Q: The target is isopentenyl-diphosphate Delta-isomerase from Actinomycetes: MTLLQEHSDDSQAEQEVVVLCNPDGAPRGTALKAEVHTTQTPLHRAFSCYIFDEDAHLLLTRRAVGKKTWPGVWTNSVCGHPSPGESDEEAIYRRLAEELGASANAHPHPVLPFFSYEAVDASGIMEREFCPVYRLDIQRQQLGLDPNPDEVAQILWVPFDKVVRTATFIPELLSPWMVEQLSQWPDTV

The starting binder is a nanobody, numbered sequentially along its chain: QVQLQESGGGLVQAGGSLTLSCAVSGLISRIQSTGWFRQAPGKEREFVAAIIRIIDFTYYTDSVKGRFTISRDNAKNTVFLQMNSLKPEDTAVYYCAAGKSITVDIIERPSGYAYWGQGTQVTVSS

Predicted structure:
């Protein structure tokens, strides 16, 4: 397979770009994903998506142990970086397919449209994202999960109230951005 | 920017009940946790109970479990502490506090809360 057979925007992981942004999330350029995480990581666009089934169970994912940052850590359902010109909704569907082998017909709804965070993982790598948070409500049978082992080591469906209790009692079991997102979760979404 | 006002304190005999109220006003969208603390004469301020609004999760110190109930009324932005089976050792000034955190290690501590009420006295006579 040659590079010319891939789709134009994100055909290779080493060529993947992220969208740099202002504090309000407005685009201001791009950087290679492979180079963006340093000791002075520039603010860039991301998203987090929480997938709920018909019984209000949340899909948790454990990051693959080979991930550069937060390897093996439990977190929300799907995260990723929009490509230049890609909407957050388009990026959610793309990453749902890439990470979980899944698709959904439902539209994501914003939960925290202006969420941003900064964190340093155990290896010293900094993350710094303008990272709107969405929820996606689906029927579990129709999602068709086939997790990509390069992205996701494990999955688990958990009642949302128990996920919140985990963040409350043992926040270290979850990613720091998930704990912070739950601490800002609105009353009605 | 967030204002808290306690009410409902007073004198009650042992075995009695009181309901404390905490009216919350201002920029309340930034508040995820509301807690009650108390301070008896000569003692440090101690945690009593908290409610986290995300799922109305409630958490209590051991000495009040089964006797006290924390709740909230979203329509009035008010948090309540129902205190039943009161004992003389429950005598204290009760403070309402509000903050952003949901983690137990933080919500048990006064330092986990950015906003405080002025306090209301509860006196339980023997």
């Amino acid at each position: 397979m040659t590079l010319l057979q891939e789709h134009s925007d994100d055909s290779q992981a080493e060529q993947e770009v992220v969208v740099l942004c202002n504090p309000d999330g407005a685009p201001r350029g791009t950087a290679l994903k492979a180079e963006v995480h340093t000791t002075q990581t520039p603010l860039h666009r991301a998203f987090s998506c929480y997938i709920f089934d018909e019984d209000a169970h949340l899909l948790l994912t454990r990051r693959a142990v080979g991930k550069k940052t937060w390897p093996g850590v439990w977190t929300n359902s799907v995260c990723g970086h929009p490509s230049p010109g890609e909407s957050d909704e388009e990026a959610i569907y793309r990453r749902l397919a890439e990470e979980l082998g899944a698709s959904a017909n439902a539209h994501p709804h914003p939960v925290l449209p202006f969420f941003s965070y900064e964190a340093v993982d155990a290896s010293g790598i900094m993350e710094r994202e303008f990272c709107p948070v969405y929820r996606l409500d689906i029927q579990r049978q129709q999602l068709g999960l086939d997790p990509n082992p390069d992205e996701v080591a494990q999955i688990l469906w958990v009642p949302f109230d128990k996920v919140v209790r985990t963040a409350t009692f043992i926040p270290e079991l979850l990613s720091p951005w998930m704990v912070e997102q739950l601490s800002q979760w609105p009353d009605t979404v | 920017q967030v204002q808290l006002q306690e009410s409902g304190g007073g004198l009650v005999q042992a075995g009695g009940s009181l309901t404390l109220s905490c009216a919350v006003s201002g920029l309340i969208s930034r508040i995820q946790s509301t807690g009650w603390f108390r301070q008896a004469p000569g003692k440090e301020r101690e945690f009593v109970a908290a409610i986290i609004r995300i799922i109305d999760f409630t958490y209590y110190t051991d000495s009040v479990k089964g006797r006290f109930t924390i709740s909230r009324d979203n329509a009035k932005n008010t948090v309540f502490l129902q205190m039943n089976s009161l004992k003389p050792e429950d005598t204290a000034v009760y403070y309402c506090a509000a903050g952003k955190s949901i983690t137990v290690d933080i919500i048990e501590r006064p330092s986990g809360y950015a906003y405080w009420g002025q306090g209301t006295q509860v006196t339980v006579s023997s």

All structures and binding effects discussed here are computed, not measured.

The binder's R53, in CDR2, forms a salt bridge with D187 in a target loop. True or false: R53Q is predicted to cost some binding.

A: True, predicted binding falls, and the starting design remains the parent sequence. The candidate has no reliable docked position. Glutamine is shorter and uncharged, so it probably cannot replace arginine beside the acidic D187.

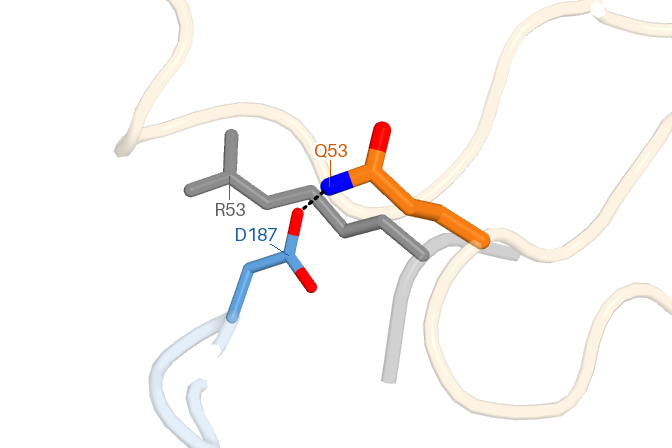
R53Q beside target D187, with the old side chain gray, the new one orange and target residues blue. These views use one predicted model apiece and draw its polar contacts as dashes; the discussion ignores those that don't recur across predictions.

Q: Is predicted binding enhanced by R53P, at the same position facing target D187?

A: No, it is greatly diminished, and the model cannot place the binder with confidence. Proline removes the charge and constrains the backbone, which may also distort CDR2.

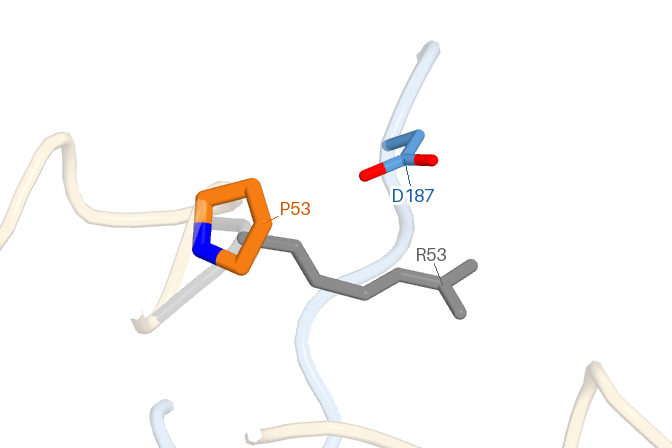
R53P laid onto the parent's pose, near target D187.

Q: Besides R53 pairing with target D187, the binder's CDR2 has Y59 resting against target F169. Would R53W/Y59I strengthen the modelled grip?

A: No, it weakens it severely, leaving the pose uncertain. The candidate gives up both a positive charge and an aromatic ring, and their effects cannot be separated.

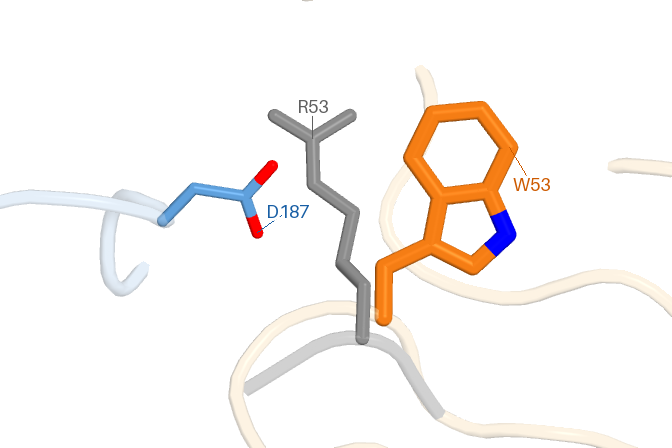
R53W from the double mutant, overlaid on the parent's pose near target D187.

Q: The binder's F57, in CDR2, touches target R165, T168 and F169. Its I102, in CDR3, lies against target L182 and S183 and makes a backbone hydrogen bond to T168. True or false: F57P/I102N would cost predicted binding.

A: True, much of it is lost, and no dependable pose emerges. Proline might bend CDR2, and asparagine brings a polar group to a partly greasy surface. Either could be responsible.

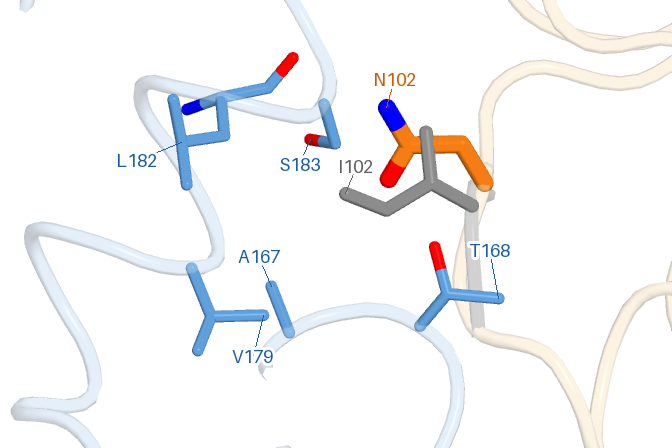
I102N from the double mutant, placed on the parent's pose among target A167, T168, V179, L182 and S183.

Q: The binder's I52, in CDR2, only grazes target T168. Is computed binding enhanced by I52F?

A: No, it is diminished, and the placement is unclear. Such a faint original contact explains little, though the larger ring may crowd neighboring residues.

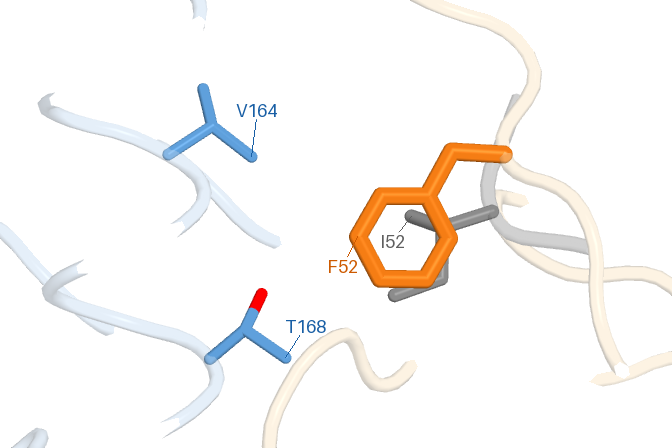
I52F with target V164 and T168.

Q: Would I102M, changing the binder side chain that meets target L182 and S183, strengthen the predicted grip?

A: No, binding stays roughly where it was, so the parent sequence is unchanged. Methionine keeps those contacts and the backbone hydrogen bond to T168, and also reaches target V164 and A167. A flexible hydrophobic chain seems to fit here, but its extra reach brings no clear gain.

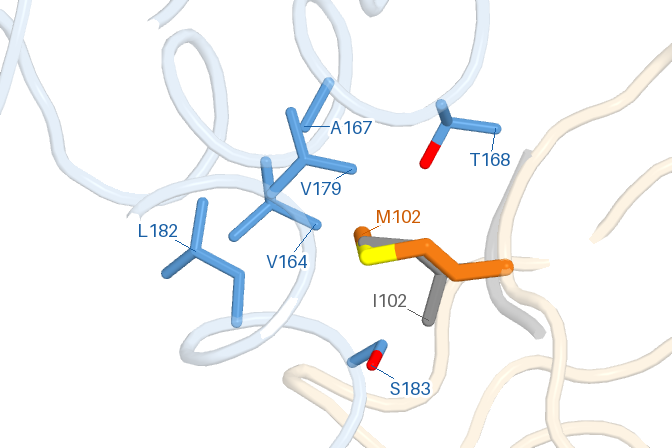
I102M among target V164, A167, T168, V179, L182 and S183.

Q: True or false: I102T, again replacing the isoleucine against target L182 and S183, would lower predicted binding.

A: True, it drops sharply, with no trustworthy pose. Threonine is branched like isoleucine but smaller and more polar, so it probably covers this patch poorly.

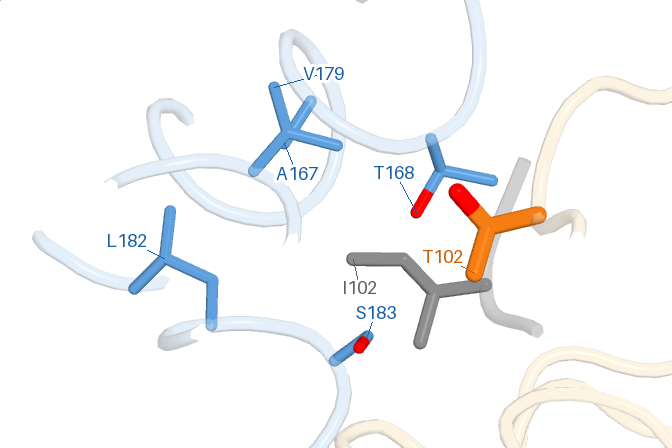
I102T near target A167, T168, V179, L182 and S183.

Q: Is modelled binding enhanced by I102V, which puts another hydrocarbon side chain at that contact with target L182 and S183?

A: No, it is greatly diminished, and the binder has no settled position. Valine is only one carbon smaller than isoleucine. Since methionine is tolerated, the site seems to require reach as well as hydrophobicity.

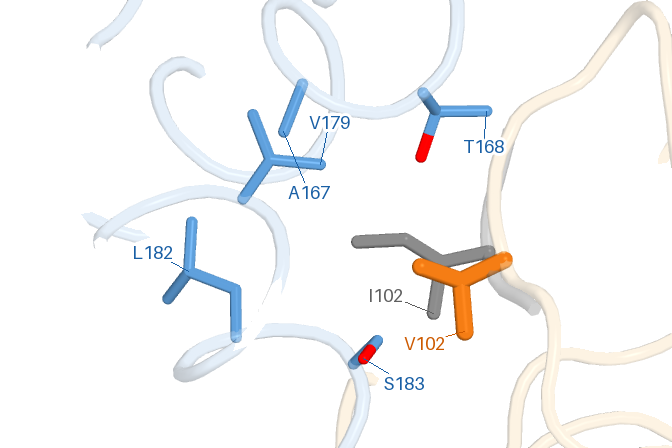
I102V superimposed on the parent's pose, with target A167, T168, V179, L182 and S183.

Q: Next along the binder's CDR3, T103 rests on target P171. Would T103V strengthen the computed grip?

A: Yes, it strengthens binding, and this candidate becomes the parent sequence. Valine still touches P171. It has nearly the shape of threonine, with a methyl in place of the hydroxyl, which probably suits the nonpolar proline ring better.

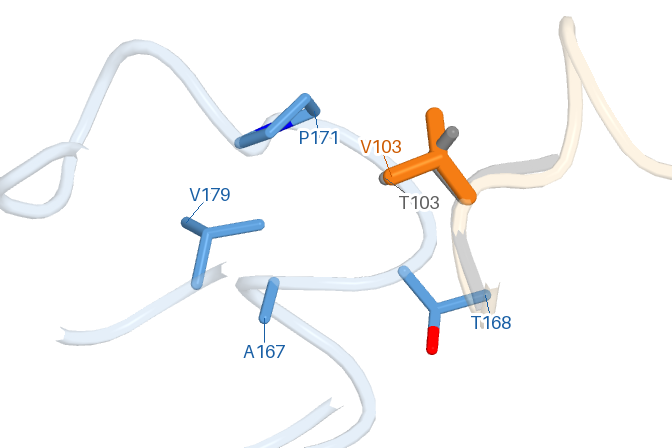
T103V with target A167, T168, P171 and V179.

Q: In this parent, the binder's I102 still contacts target L182 and S183. True or false: I102Q would cost predicted binding.

A: True, the loss is large, and the docking is unreliable. Glutamine is nearly as long as methionine, so length alone appears insufficient. Its amide is probably costly to bury here.

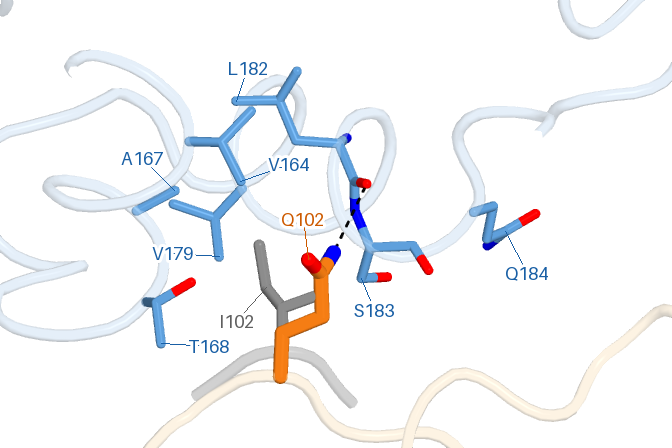
I102Q among target V164, A167, T168, V179, L182, S183 and Q184.

Q: With V103 now next door, is predicted binding enhanced by I102T at the contact with target L182 and S183?

A: No, it is again greatly diminished, without a credible pose. The improved neighbor apparently does not compensate for a short, polar side chain at binder position 102.

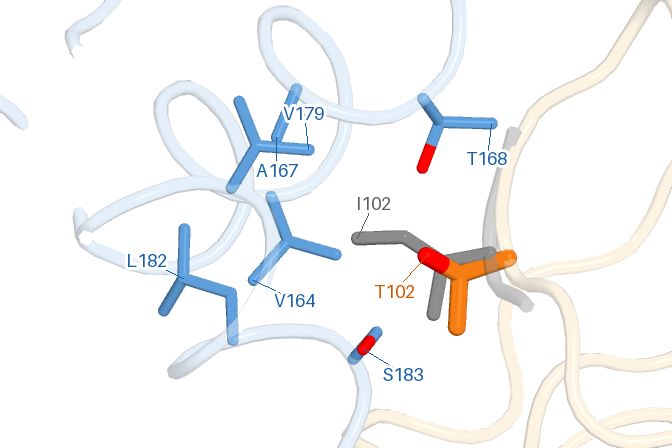
I102T in the T103V background, near target V164, A167, T168, V179, L182 and S183.

Q: In the parent's CDR2, I55 touches target D161, V164 and R165, while F57 touches target R165, T168 and F169. Would I55P/F57Y strengthen the modelled grip?

A: No, it weakens it drastically, and the arrangement of the complex is uncertain. Proline could reshape the loop, or the added hydroxyl could fit poorly. This pair cannot tell us which matters.

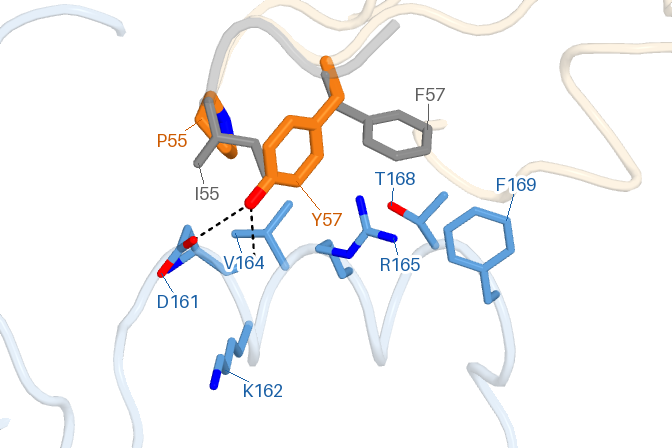
I55P/F57Y with target D161, K162, V164, R165, T168 and F169.

Q: True or false: R53Q/F57Y would cost predicted binding, changing the binder's salt bridge to target D187 and its ring against target R165, T168 and F169.

A: True, a great deal is lost, and no pose is convincing. R53Q is already unfavorable alone in the starting design. Tyrosine may add to the damage, but no candidate tests it by itself.

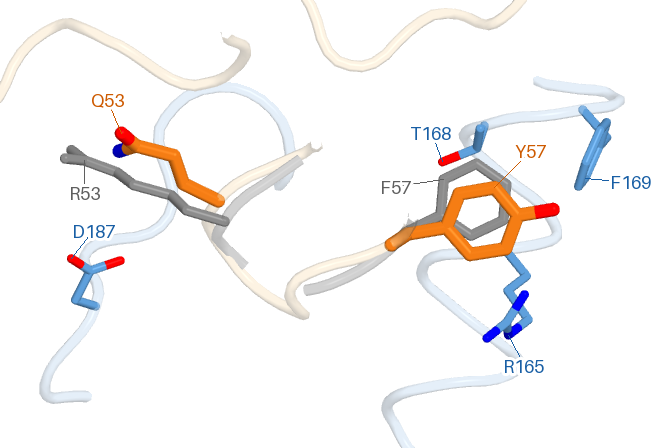
R53Q/F57Y laid onto the parent's pose, with target R165, T168, F169 and D187.

Q: The binder's I55 meets target D161, V164 and R165. Its V104, in CDR3, touches target T168 and F169 and shares a backbone-to-backbone hydrogen bond with T168. Is computed binding enhanced by I55L/V104I?

A: Yes, enhanced, and both mutations join T103V in the parent sequence. L55 keeps target D161 and V164 but no longer touches R165, while I104 retains all of valine's interactions. Elsewhere, the binder's F57 leaves target F169 and gains D161 and V164, and its Q32 loses a hydrogen bond to the backbone of target W185. The hydrophobic side chains may fit better against the helical surface, though neither mutation can be credited alone.

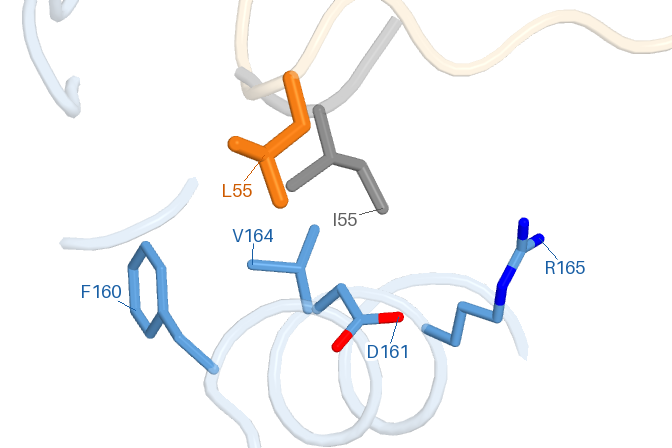
I55L from the double mutant, with target F160, D161, V164 and R165.

Q: The binder's F57 now lies against target D161, V164 and R165. Would F57G strengthen the predicted grip?

A: No, binding stays about level, and the parent sequence keeps F57. Glycine makes no lasting target contact, but the binder's L55 gains one with target F160, which may compensate. The ring seems dispensable in this background, so losing its contacts need not explain the earlier double mutants.

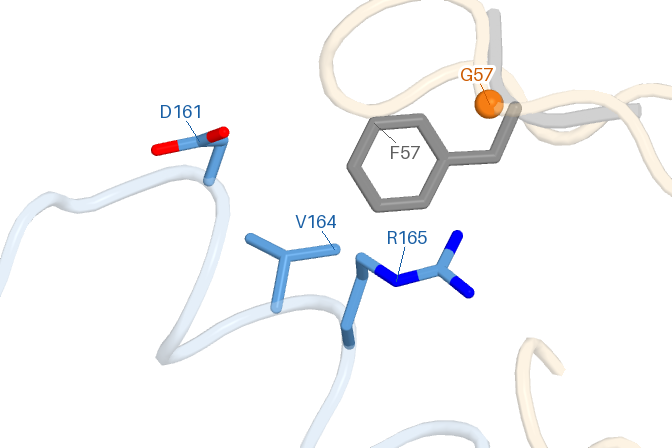
F57G near target D161, V164 and R165.

Q: The binder's Q32, in CDR1, touches target S183 and hydrogen-bonds to its backbone. True or false: Q32G would cost predicted binding.

A: False; it gains a great deal, and Q32G is carried forward. Glycine only brushes S183. Meanwhile the binder's R53 gives up its salt bridge with target D187 and hydrogen-bonds to the backbone of target Q184 and W185. Removing glutamine may free room for this arrangement. It also suggests that arginine's value lies in its reach and hydrogen bonding, rather than in that salt bridge alone.

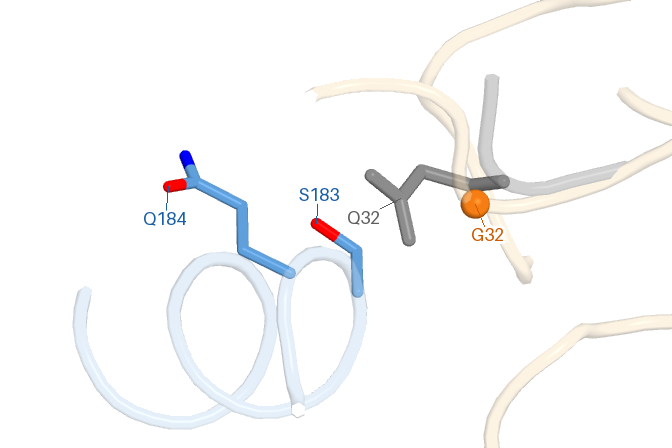
Q32G beside target S183 and Q184.

Q: Which design is best overall?

A: The one carrying Q32G/I55L/T103V/V104I. It is predicted to bind far better than the starting design, with a confidently modelled interface.

Its sequence is: QVQLQESGGGLVQAGGSLTLSCAVSGLISRIGSTGWFRQAPGKEREFVAAIIRILDFTYYTDSVKGRFTISRDNAKNTVFLQMNSLKPEDTAVYYCAAGKSIVIDIIERPSGYAYWGQGTQVTVSS

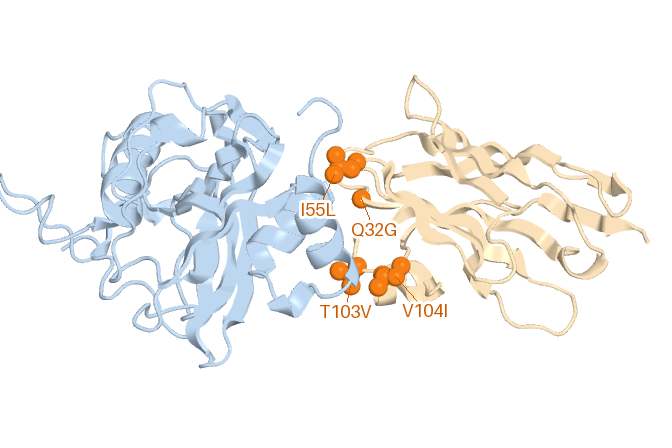
The whole final complex, with the target pale blue, the binder pale orange and side chains that differ from the start as orange spheres.

Q: What does this target want from a binder?

A: The predictions favor hydrophobic cover over its helical surface, with polar contacts at the adjoining loop. In CDR3, binder position 102 needs a sufficiently long nonpolar side chain, isoleucine or methionine, against target L182 and S183. Valine is favored over threonine at 103, facing target P171. I104 covers target T168 and F169, and the backbones of both 102 and 104 hydrogen-bond to T168.

In CDR2, I54 contacts target F160, V164, L182 and W185, though no candidate varies it. L55 meets target D161 and V164, and is favored together with I104. Y59 lies against target T168 and F169, while the ring at binder position 57 appears optional.

At the loop end, the predictions favor arginine at binder position 53, bonding to the backbone of target Q184 and W185, and glycine at 32. The binder's R30 touches target Q184 and its framework R72 forms a salt bridge with target D187, both untested by mutation.

The predictions argue against short or polar side chains at binder position 102, phenylalanine at 52 and replacing R53. Every candidate with a new proline in CDR2 also fares much worse, although only R53P tests one alone.